Scientist: The target is an 8-oxo-dGTP diphosphatase from Planctomycetota: MKTHSPQVIGIAVLESGGRFLVGCRGSDGPLAGYDEFPGGKCRADESPAACAVRECGEETGLAVEAVELLLRREFAYAHATVDLHFWRCRPVDTTGDAAPENGFRWVTADELATLHFPEANAPLLELLRSL

The starting design is a 75-residue minibinder: EYELRKALRKIFAGFTREQLQEIYAIVKGIVAALQRYQKENPDPNDPAVRAAKKALNDAQDTVAVLERRLELKYF

This is the structural model for those sequences.
Amino acid sequence: MKTHSPQVIGIAVLESGGRFLVGCRGSDGPLAGYDEFPGGKCRADESPAACAVRECGEETGLAVEAVELLLRREFAYAHATVDLHFWRCRPVDTTGDAAPENGFRWVTADELATLHFPEANAPLLELLRSL
Amino acid sequence: EYELRKALRKIFAGFTREQLQEIYAIVKGIVAALQRYQKENPDPNDPAVRAAKKALNDAQDTVAVLERRLELKYF
Repeated sequence: MKTHSPQVIGIAVLESGGRFLVGCRGSDGPLAGYDEFPGGKCRADESPAACAVRECGEETGLAVEAVELLLRREFAYAHATVDLHFWRCRPVDTTGDAAPENGFRWVTADELATLHFPEANAPLLELLRSL
Repeated sequence: EYELRKALRKIFAGFTREQLQEIYAIVKGIVAALQRYQKENPDPNDPAVRAAKKALNDAQDTVAVLERRLELKYF
């Protein structure tokens, strides 16, 4: 019996100068006020690292490179199972002082610890706190 | 490629949730059809296969924008 593989998700934990890039969802949805890292669904034949880099560029406008896998986690929601790959990323040299787009912002590690992230991200936040 | 998602965000900002749900259903069907085509036509050097891959990438970008606006992104 074959089962469907979970959806592979690449997430960019973009870190520069001791700060992390995060976004905030809008005020009108069921996840209003929750924060997020850039990320999305992997394409066919796309590694999770490549996915994290591509999605970060597409969502934030910042060009980044993947440095290391921080955490991999399979997580089951009521309507879907995902295979989350959290990749540490850094800006490429040519990104310079470019401002992030689409409501993303840089926060310190202390600020990061006070934010509200989806449940699936909790082990990542624990990991980042211990570094 | 960032340009497609930027354009779609502007366009979709003017649509109702019901309209976005209709578009979402249509584009998901296109993704499924293109994924089937890719499975059935594996030659990466075939121009039709390359065109289908670009179309699939664009459709997947559209799905991503719609899923964010419809609040279906849960990570």

What does the site look like?

Colleague: The binder's first helix lies against an acidic stretch around target Glu55 and Glu58. Its third helix meets target Lys41, Arg43 and Glu36, and its tail reaches a hydrophobic patch at target Ile9 and Leu84. All structures and effects on binding here are computed, not measured. Each variant is compared with the working design, the best so far.

Scientist: Consider Y2T+Y74I. Does it raise, lower or preserve predicted binding?

Colleague: It lowers it, so the starting design stays. Binder Tyr2 rests against target Gly57, Glu58 and Gly61, and binder Tyr74 against target Tyr77 and His79. Smaller side chains may cover these surfaces less well, but the variant cannot be placed reliably, and either mutation could be responsible.

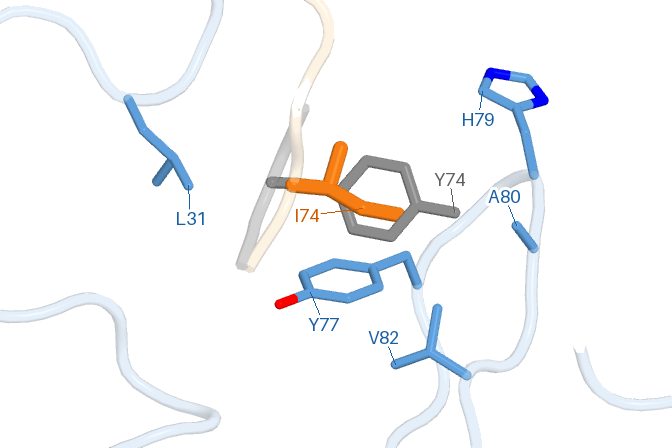
Y74I is shown near target Leu31, Tyr77 and His79, with the old side chain gray, the new one orange and target residues blue. Only one of the repeated predictions is pictured each time, with dashes for its possible hydrogen bonds; the discussion ignores those that don't recur across predictions.

Scientist: Is D61V+R68L expected to improve binding, or is it a liability?

Colleague: It's a serious liability. On the third helix, binder Asp61 forms a salt bridge with target Arg43, and binder Arg68 with target Glu36. Hydrophobic replacements cannot pair with those charges, which may explain why no dependable pose emerges.

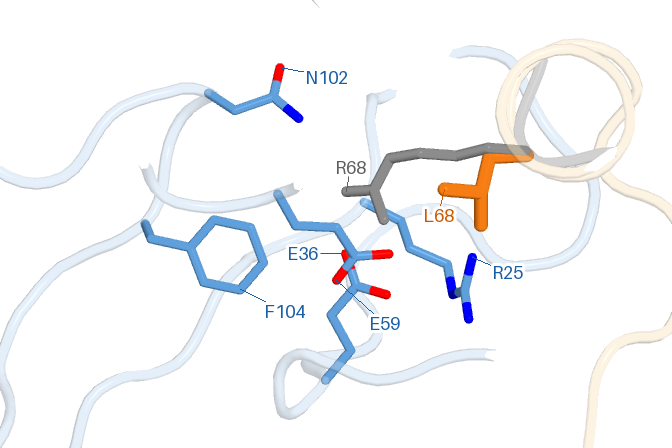
R68L is shown near target Glu36, Asn102 and Phe104, with the variant laid onto the earlier design's pose.

Scientist: Is the K73G variant predicted to bind less or more avidly than the working design?

Colleague: Far less avidly. In the binder's tail, Lys73 pairs with target Glu36 and Glu59 and hydrogen-bonds to target Arg25 and Gly39. The variant's placement is uncertain, but glycine removes the positive charge and probably loosens the tail.

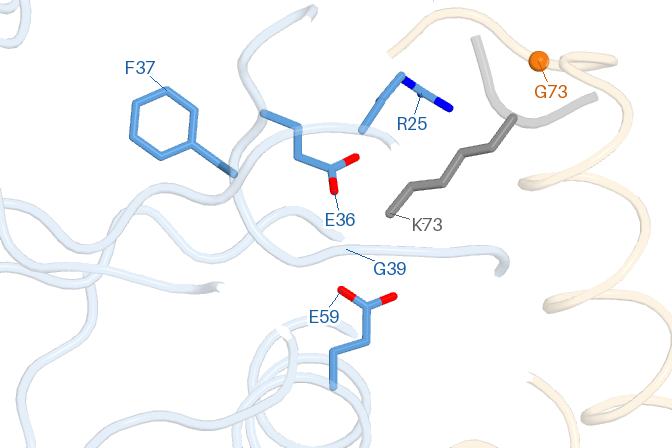
K73G is shown among target Arg25, Glu36, Gly39 and Glu59.

Scientist: Consider Y2H+E71G. Does modelled binding rise, fall or hold?

Colleague: It rises greatly, and this becomes the working design. Where binder Tyr2 only packed, His2 adds hydrogen bonds to target Glu101 and the backbone of target Gly57 and Glu58. Binder Gly71 gives up glutamate's hydrogen bond to target Gly29 and just grazes that loop, while binder Arg68 gains hydrogen bonds to target Asn102. The mutations arrive together, so neither gets sole credit.

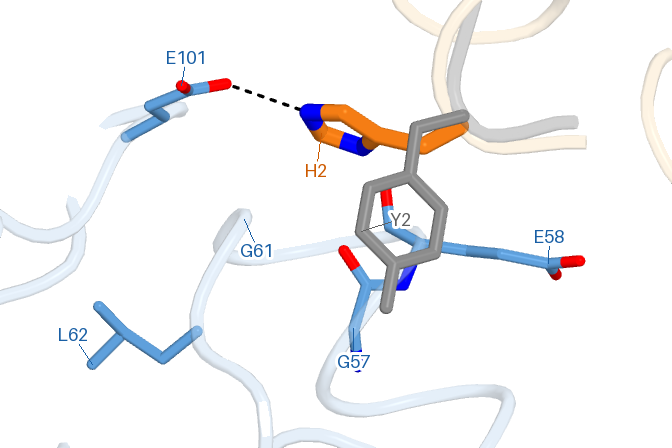
Y2H is shown beside target Gly57, Glu58, Gly61 and Glu101.

Scientist: Does R17Y+G71W improve predicted binding, or is it a liability?

Colleague: It's a major liability. Binder Arg17, on the second helix, and Gly71, in the tail, both skim target Asp28 and Gly29. Aromatic rings may crowd that loop, though without a trustworthy pose this remains an inference.

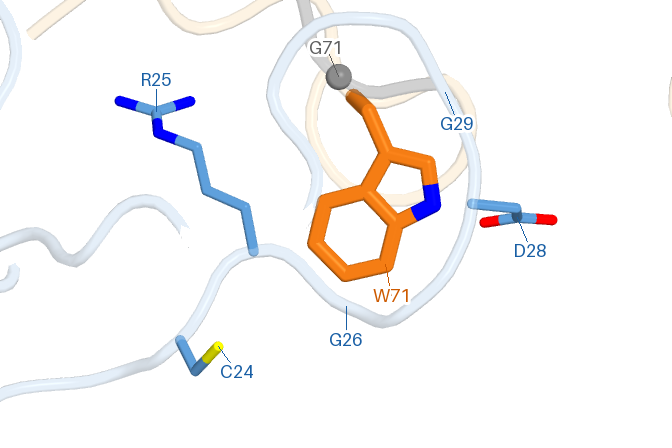
G71W is shown near target Arg25, Asp28 and Gly29.

Scientist: Would you expect R9Q to bind less or more avidly?

Colleague: Less avidly, by the prediction. Binder Arg9 reaches from the first helix to hydrogen-bond with the backbone of target Glu58 and lean on target Asn102. The shorter, neutral glutamine loses that bond and hardly reaches Asn102.

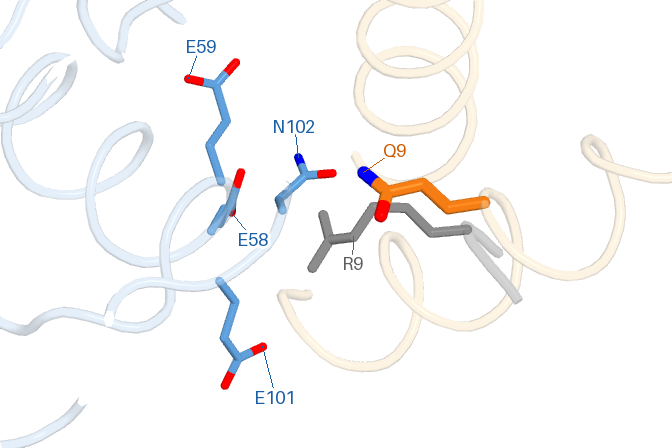
R9Q is shown with target Glu58 and Asn102.

Scientist: Take F75Q. Does it raise, lower or preserve computed binding?

Colleague: It roughly preserves it, so the working design keeps Phe75. This terminal residue nestles against target Ile9, Ile11, Gly39, Gly40 and Leu84. Glutamine retains the isoleucine contacts and the backbone hydrogen bond to target Arg25. New contacts elsewhere, including binder Leu72 against target Pro30, may offset the lost packing.

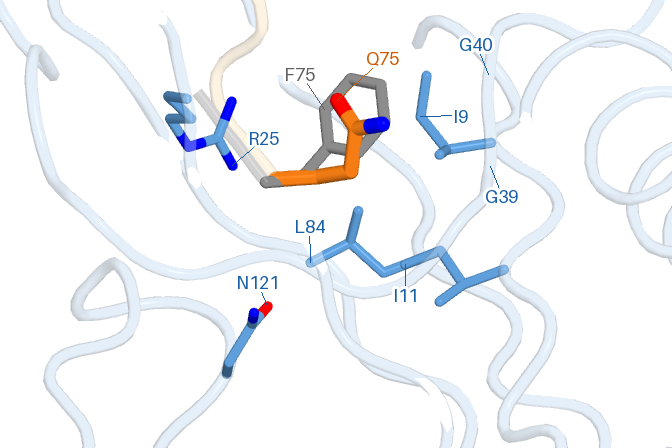
F75Q is shown among target Ile9, Ile11, Arg25 and Leu84.

Scientist: Is L70H a predicted improvement or a liability?

Colleague: A liability. Binder Leu70, at the end of the third helix, has only glancing contact with target Asp28 and Gly29, and histidine is similarly peripheral. Binder Lys73 comes near the like charge of target Arg25 but also gains a hydrogen bond to target Gly39, so the contacts give no clear explanation.

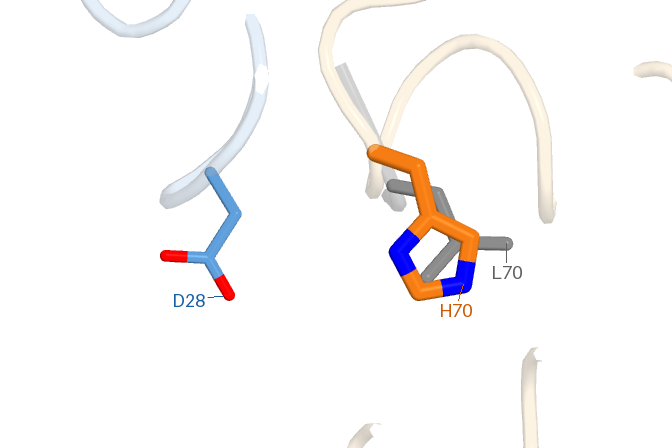
L70H is shown near target Asp28.

Scientist: Does R5F+R17V bind less or more avidly in the predictions?

Colleague: Much less avidly. Binder Arg5, on the first helix, forms salt bridges with target Glu55 and Glu58, whereas phenylalanine merely lies against Glu58. Binder Val17 loses only a faint contact with target Asp28 and Gly29. The lost salt bridges seem the likelier cause, though the pair doesn't isolate them.

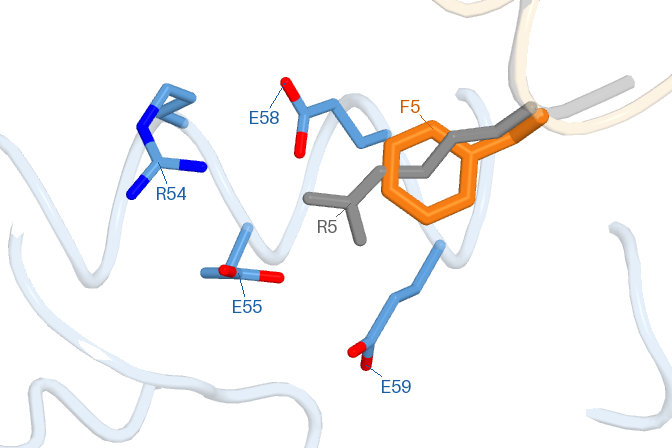
R5F is shown beside target Arg54, Glu55 and Glu58.

Scientist: Consider R68H. Is predicted binding raised, lowered or preserved?

Colleague: More or less preserved, and the working design stays. Binder Arg68 pairs with target Glu36, hydrogen-bonds to target Asn102 and touches target Phe104. Histidine still rests on Glu36 and hydrogen-bonds to it, which suggests that a polar partner can stand in for the salt bridge.

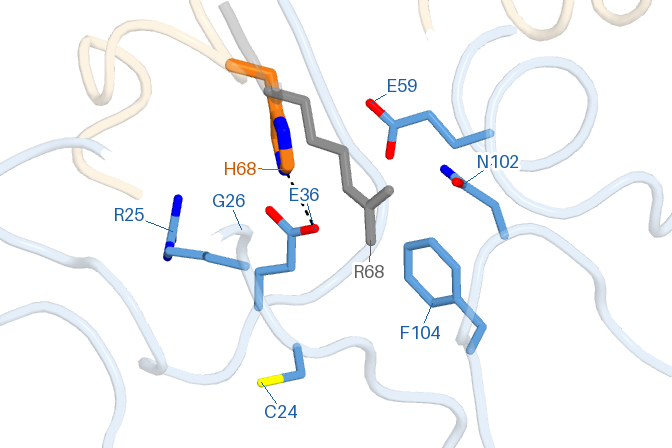
R68H is shown with target Glu36, Asn102 and Phe104.

Scientist: Does H2Y+R5Y help modelled binding, or hurt it?

Colleague: It hurts it. Both tyrosines sit against target Glu58, but the hydrogen bonds of binder His2 and the salt bridges of binder Arg5 disappear. Binder Arg68 also shifts its contacts. Packing alone seems a poor substitute on this acidic surface, though each mutation's share is unknown.

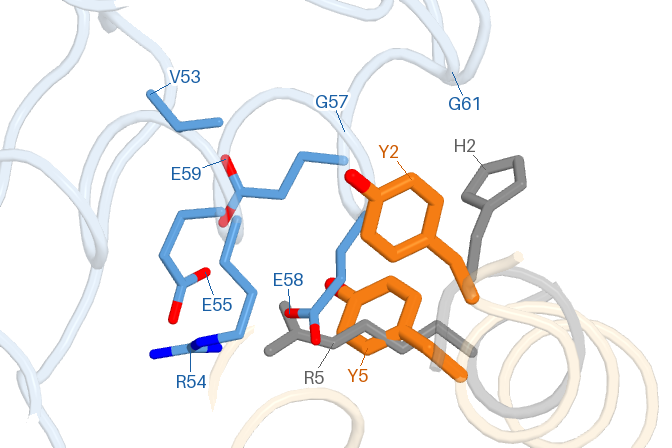
H2Y+R5Y is shown along target Glu55, Gly57, Glu58 and Gly61.

Scientist: Is E67H+G71N expected to bind less or more avidly?

Colleague: Far less avidly. Binder Glu67, on the third helix, pairs with target Lys41, and histidine lacks that negative charge. Binder Asn71 adds a side chain beside target Gly29. Either could matter, and the variant's pose is too uncertain to say which.

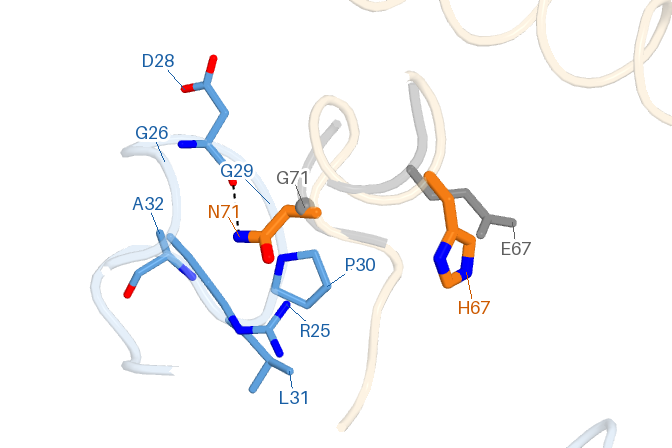
E67H+G71N is shown with target Asp28, Gly29, Pro30 and Leu31.

Scientist: Take E67S alone. Does computed binding rise, fall or hold?

Colleague: It falls. Binder Ser67 is short and uncharged, and makes no lasting contact with the target. Binder Tyr74 gains packing against target His79, but apparently not enough to replace the salt bridge to target Lys41.

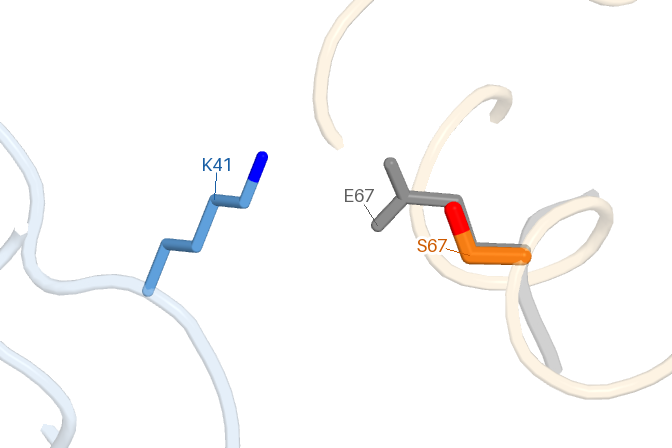
E67S is shown near target Lys41.

Scientist: Does H2R+R5E improve predicted binding, or is it a liability?

Colleague: It's a severe liability. Binder Arg2 forms a salt bridge with target Glu101 but loses histidine's hydrogen bond to target Gly57. Binder Glu5 forfeits arginine's salt bridges and puts a negative charge beside target Glu58. That repulsion plausibly contributes, alongside contacts lost by binder Arg9 and Arg68.

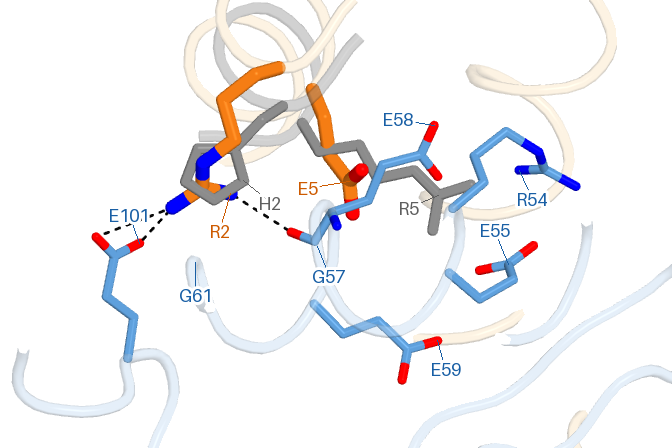
H2R+R5E is shown beside target Glu55, Gly57, Glu58 and Glu101.

Scientist: Is the E1S variant modelled as binding less or more avidly?

Colleague: More avidly, and E1S joins the working design. The binder's first residue only brushes target Glu58 before and after, so the benefit may come from removing a negative charge near an acidic patch. Elsewhere, binder Arg9 gains a hydrogen bond to target Asn102, and binder Gln60 takes over from binder Asn57 against target Arg43.

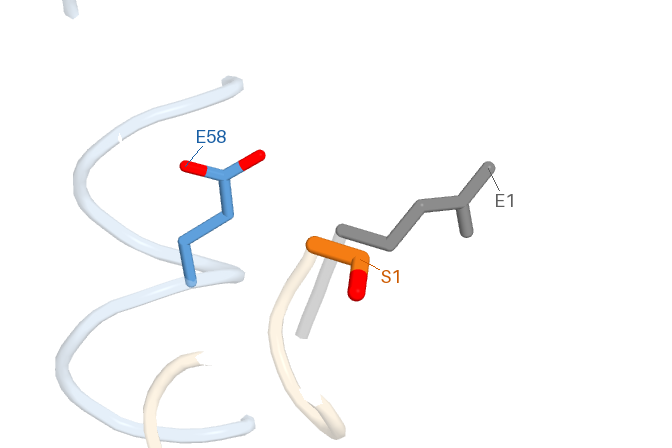
E1S is shown near target Glu58.

Scientist: Consider K6N+Q60W. Does it raise, lower or preserve predicted binding?

Colleague: It lowers it. Binder Asn6 hydrogen-bonds to target Glu101, which Lys6 scarcely reaches in the working design. Binder Trp60 lies against target Lys41, whereas Gln60 meets target Arg43. Binder Arg9 and Arg68 lose hydrogen bonds to target Asn102, which may outweigh the new contacts.

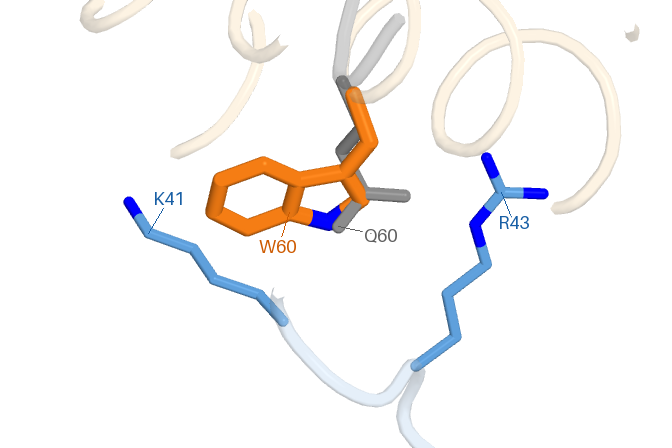
Q60W is shown with target Lys41 and Arg43.

Scientist: Is E67D+Y74F expected to improve binding, or is it a liability?

Colleague: Neither; it's about neutral and isn't carried forward. Binder Asp67 keeps the salt bridge to target Lys41. Binder Phe74 still sits against target Leu31 and Tyr77 and adds target Pro30, though the backbone hydrogen bond to Tyr77 goes. Keeping the charge and the ring appears sufficient.

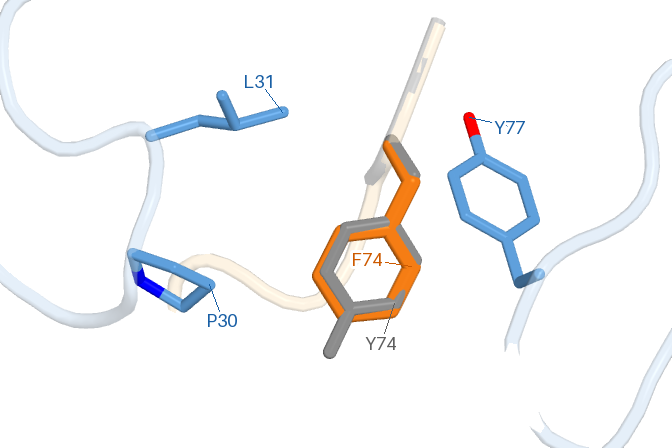
Y74F is shown among target Pro30, Leu31 and Tyr77.

Scientist: Is G71I predicted to bind less or more avidly than the working design?

Colleague: Far less avidly. Binder Ile71 presses against target Pro30 and Leu31, which glycine only skims, so lost contact doesn't explain the result. Perhaps the tail needs glycine's small size or backbone freedom to settle beside this loop.

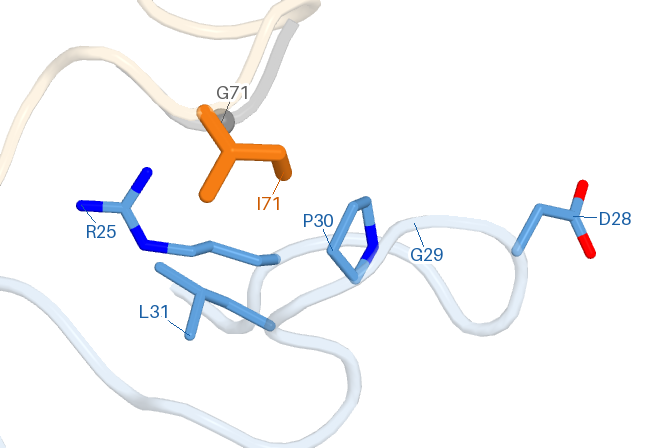
G71I is shown beside target Gly29, Pro30 and Leu31.

Scientist: Which design comes out best overall?

Colleague: The one carrying E1S+Y2H+E71G. It is predicted to bind far better than the start, with a confidently modelled interface: SHELRKALRKIFAGFTREQLQEIYAIVKGIVAALQRYQKENPDPNDPAVRAAKKALNDAQDTVAVLERRLGLKYF

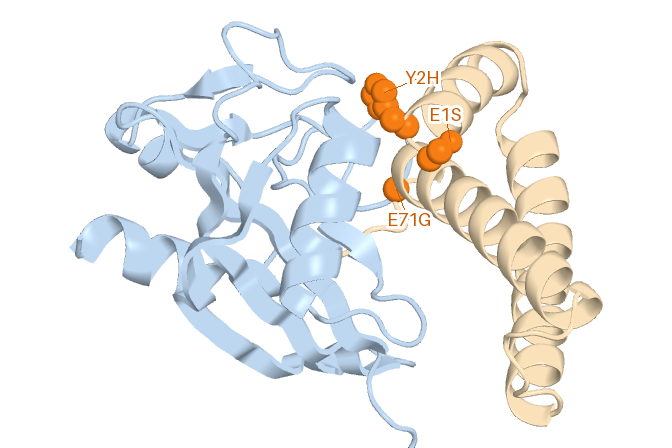
The whole final complex is shown with the target pale blue, the binder pale orange and the side chains that differ from the start as orange spheres.

Scientist: What does this target want from a binder?

Colleague: Against the acidic region around target Glu58, the predictions favor hydrogen-bond donors and positive charge: binder His2, Arg5 and Arg9, with neutral Ser1 in place of glutamate. The evidence for positions 2 and 5 comes only from paired mutations.

On the third helix, they favor an acid at binder position 67 for target Lys41, and arginine or histidine at 68 for target Glu36. Binder Asp61 complements target Arg43, though its contribution is never isolated.

In the binder's tail, they favor Gly71 beside the target loop and Lys73 between target Glu36 and Glu59. An aromatic ring seems to suit position 74, while position 75 accepts phenylalanine or glutamine.

They disfavor removing the charge at binder positions 9, 67 or 73, placing histidine at 70, and making 61 and 68 hydrophobic together. Variants with an aromatic or acidic residue at 5 also do worse, and every variant replacing Gly71 does far worse. Overall, the predictions favor matched charges and hydrogen bonds over added bulk.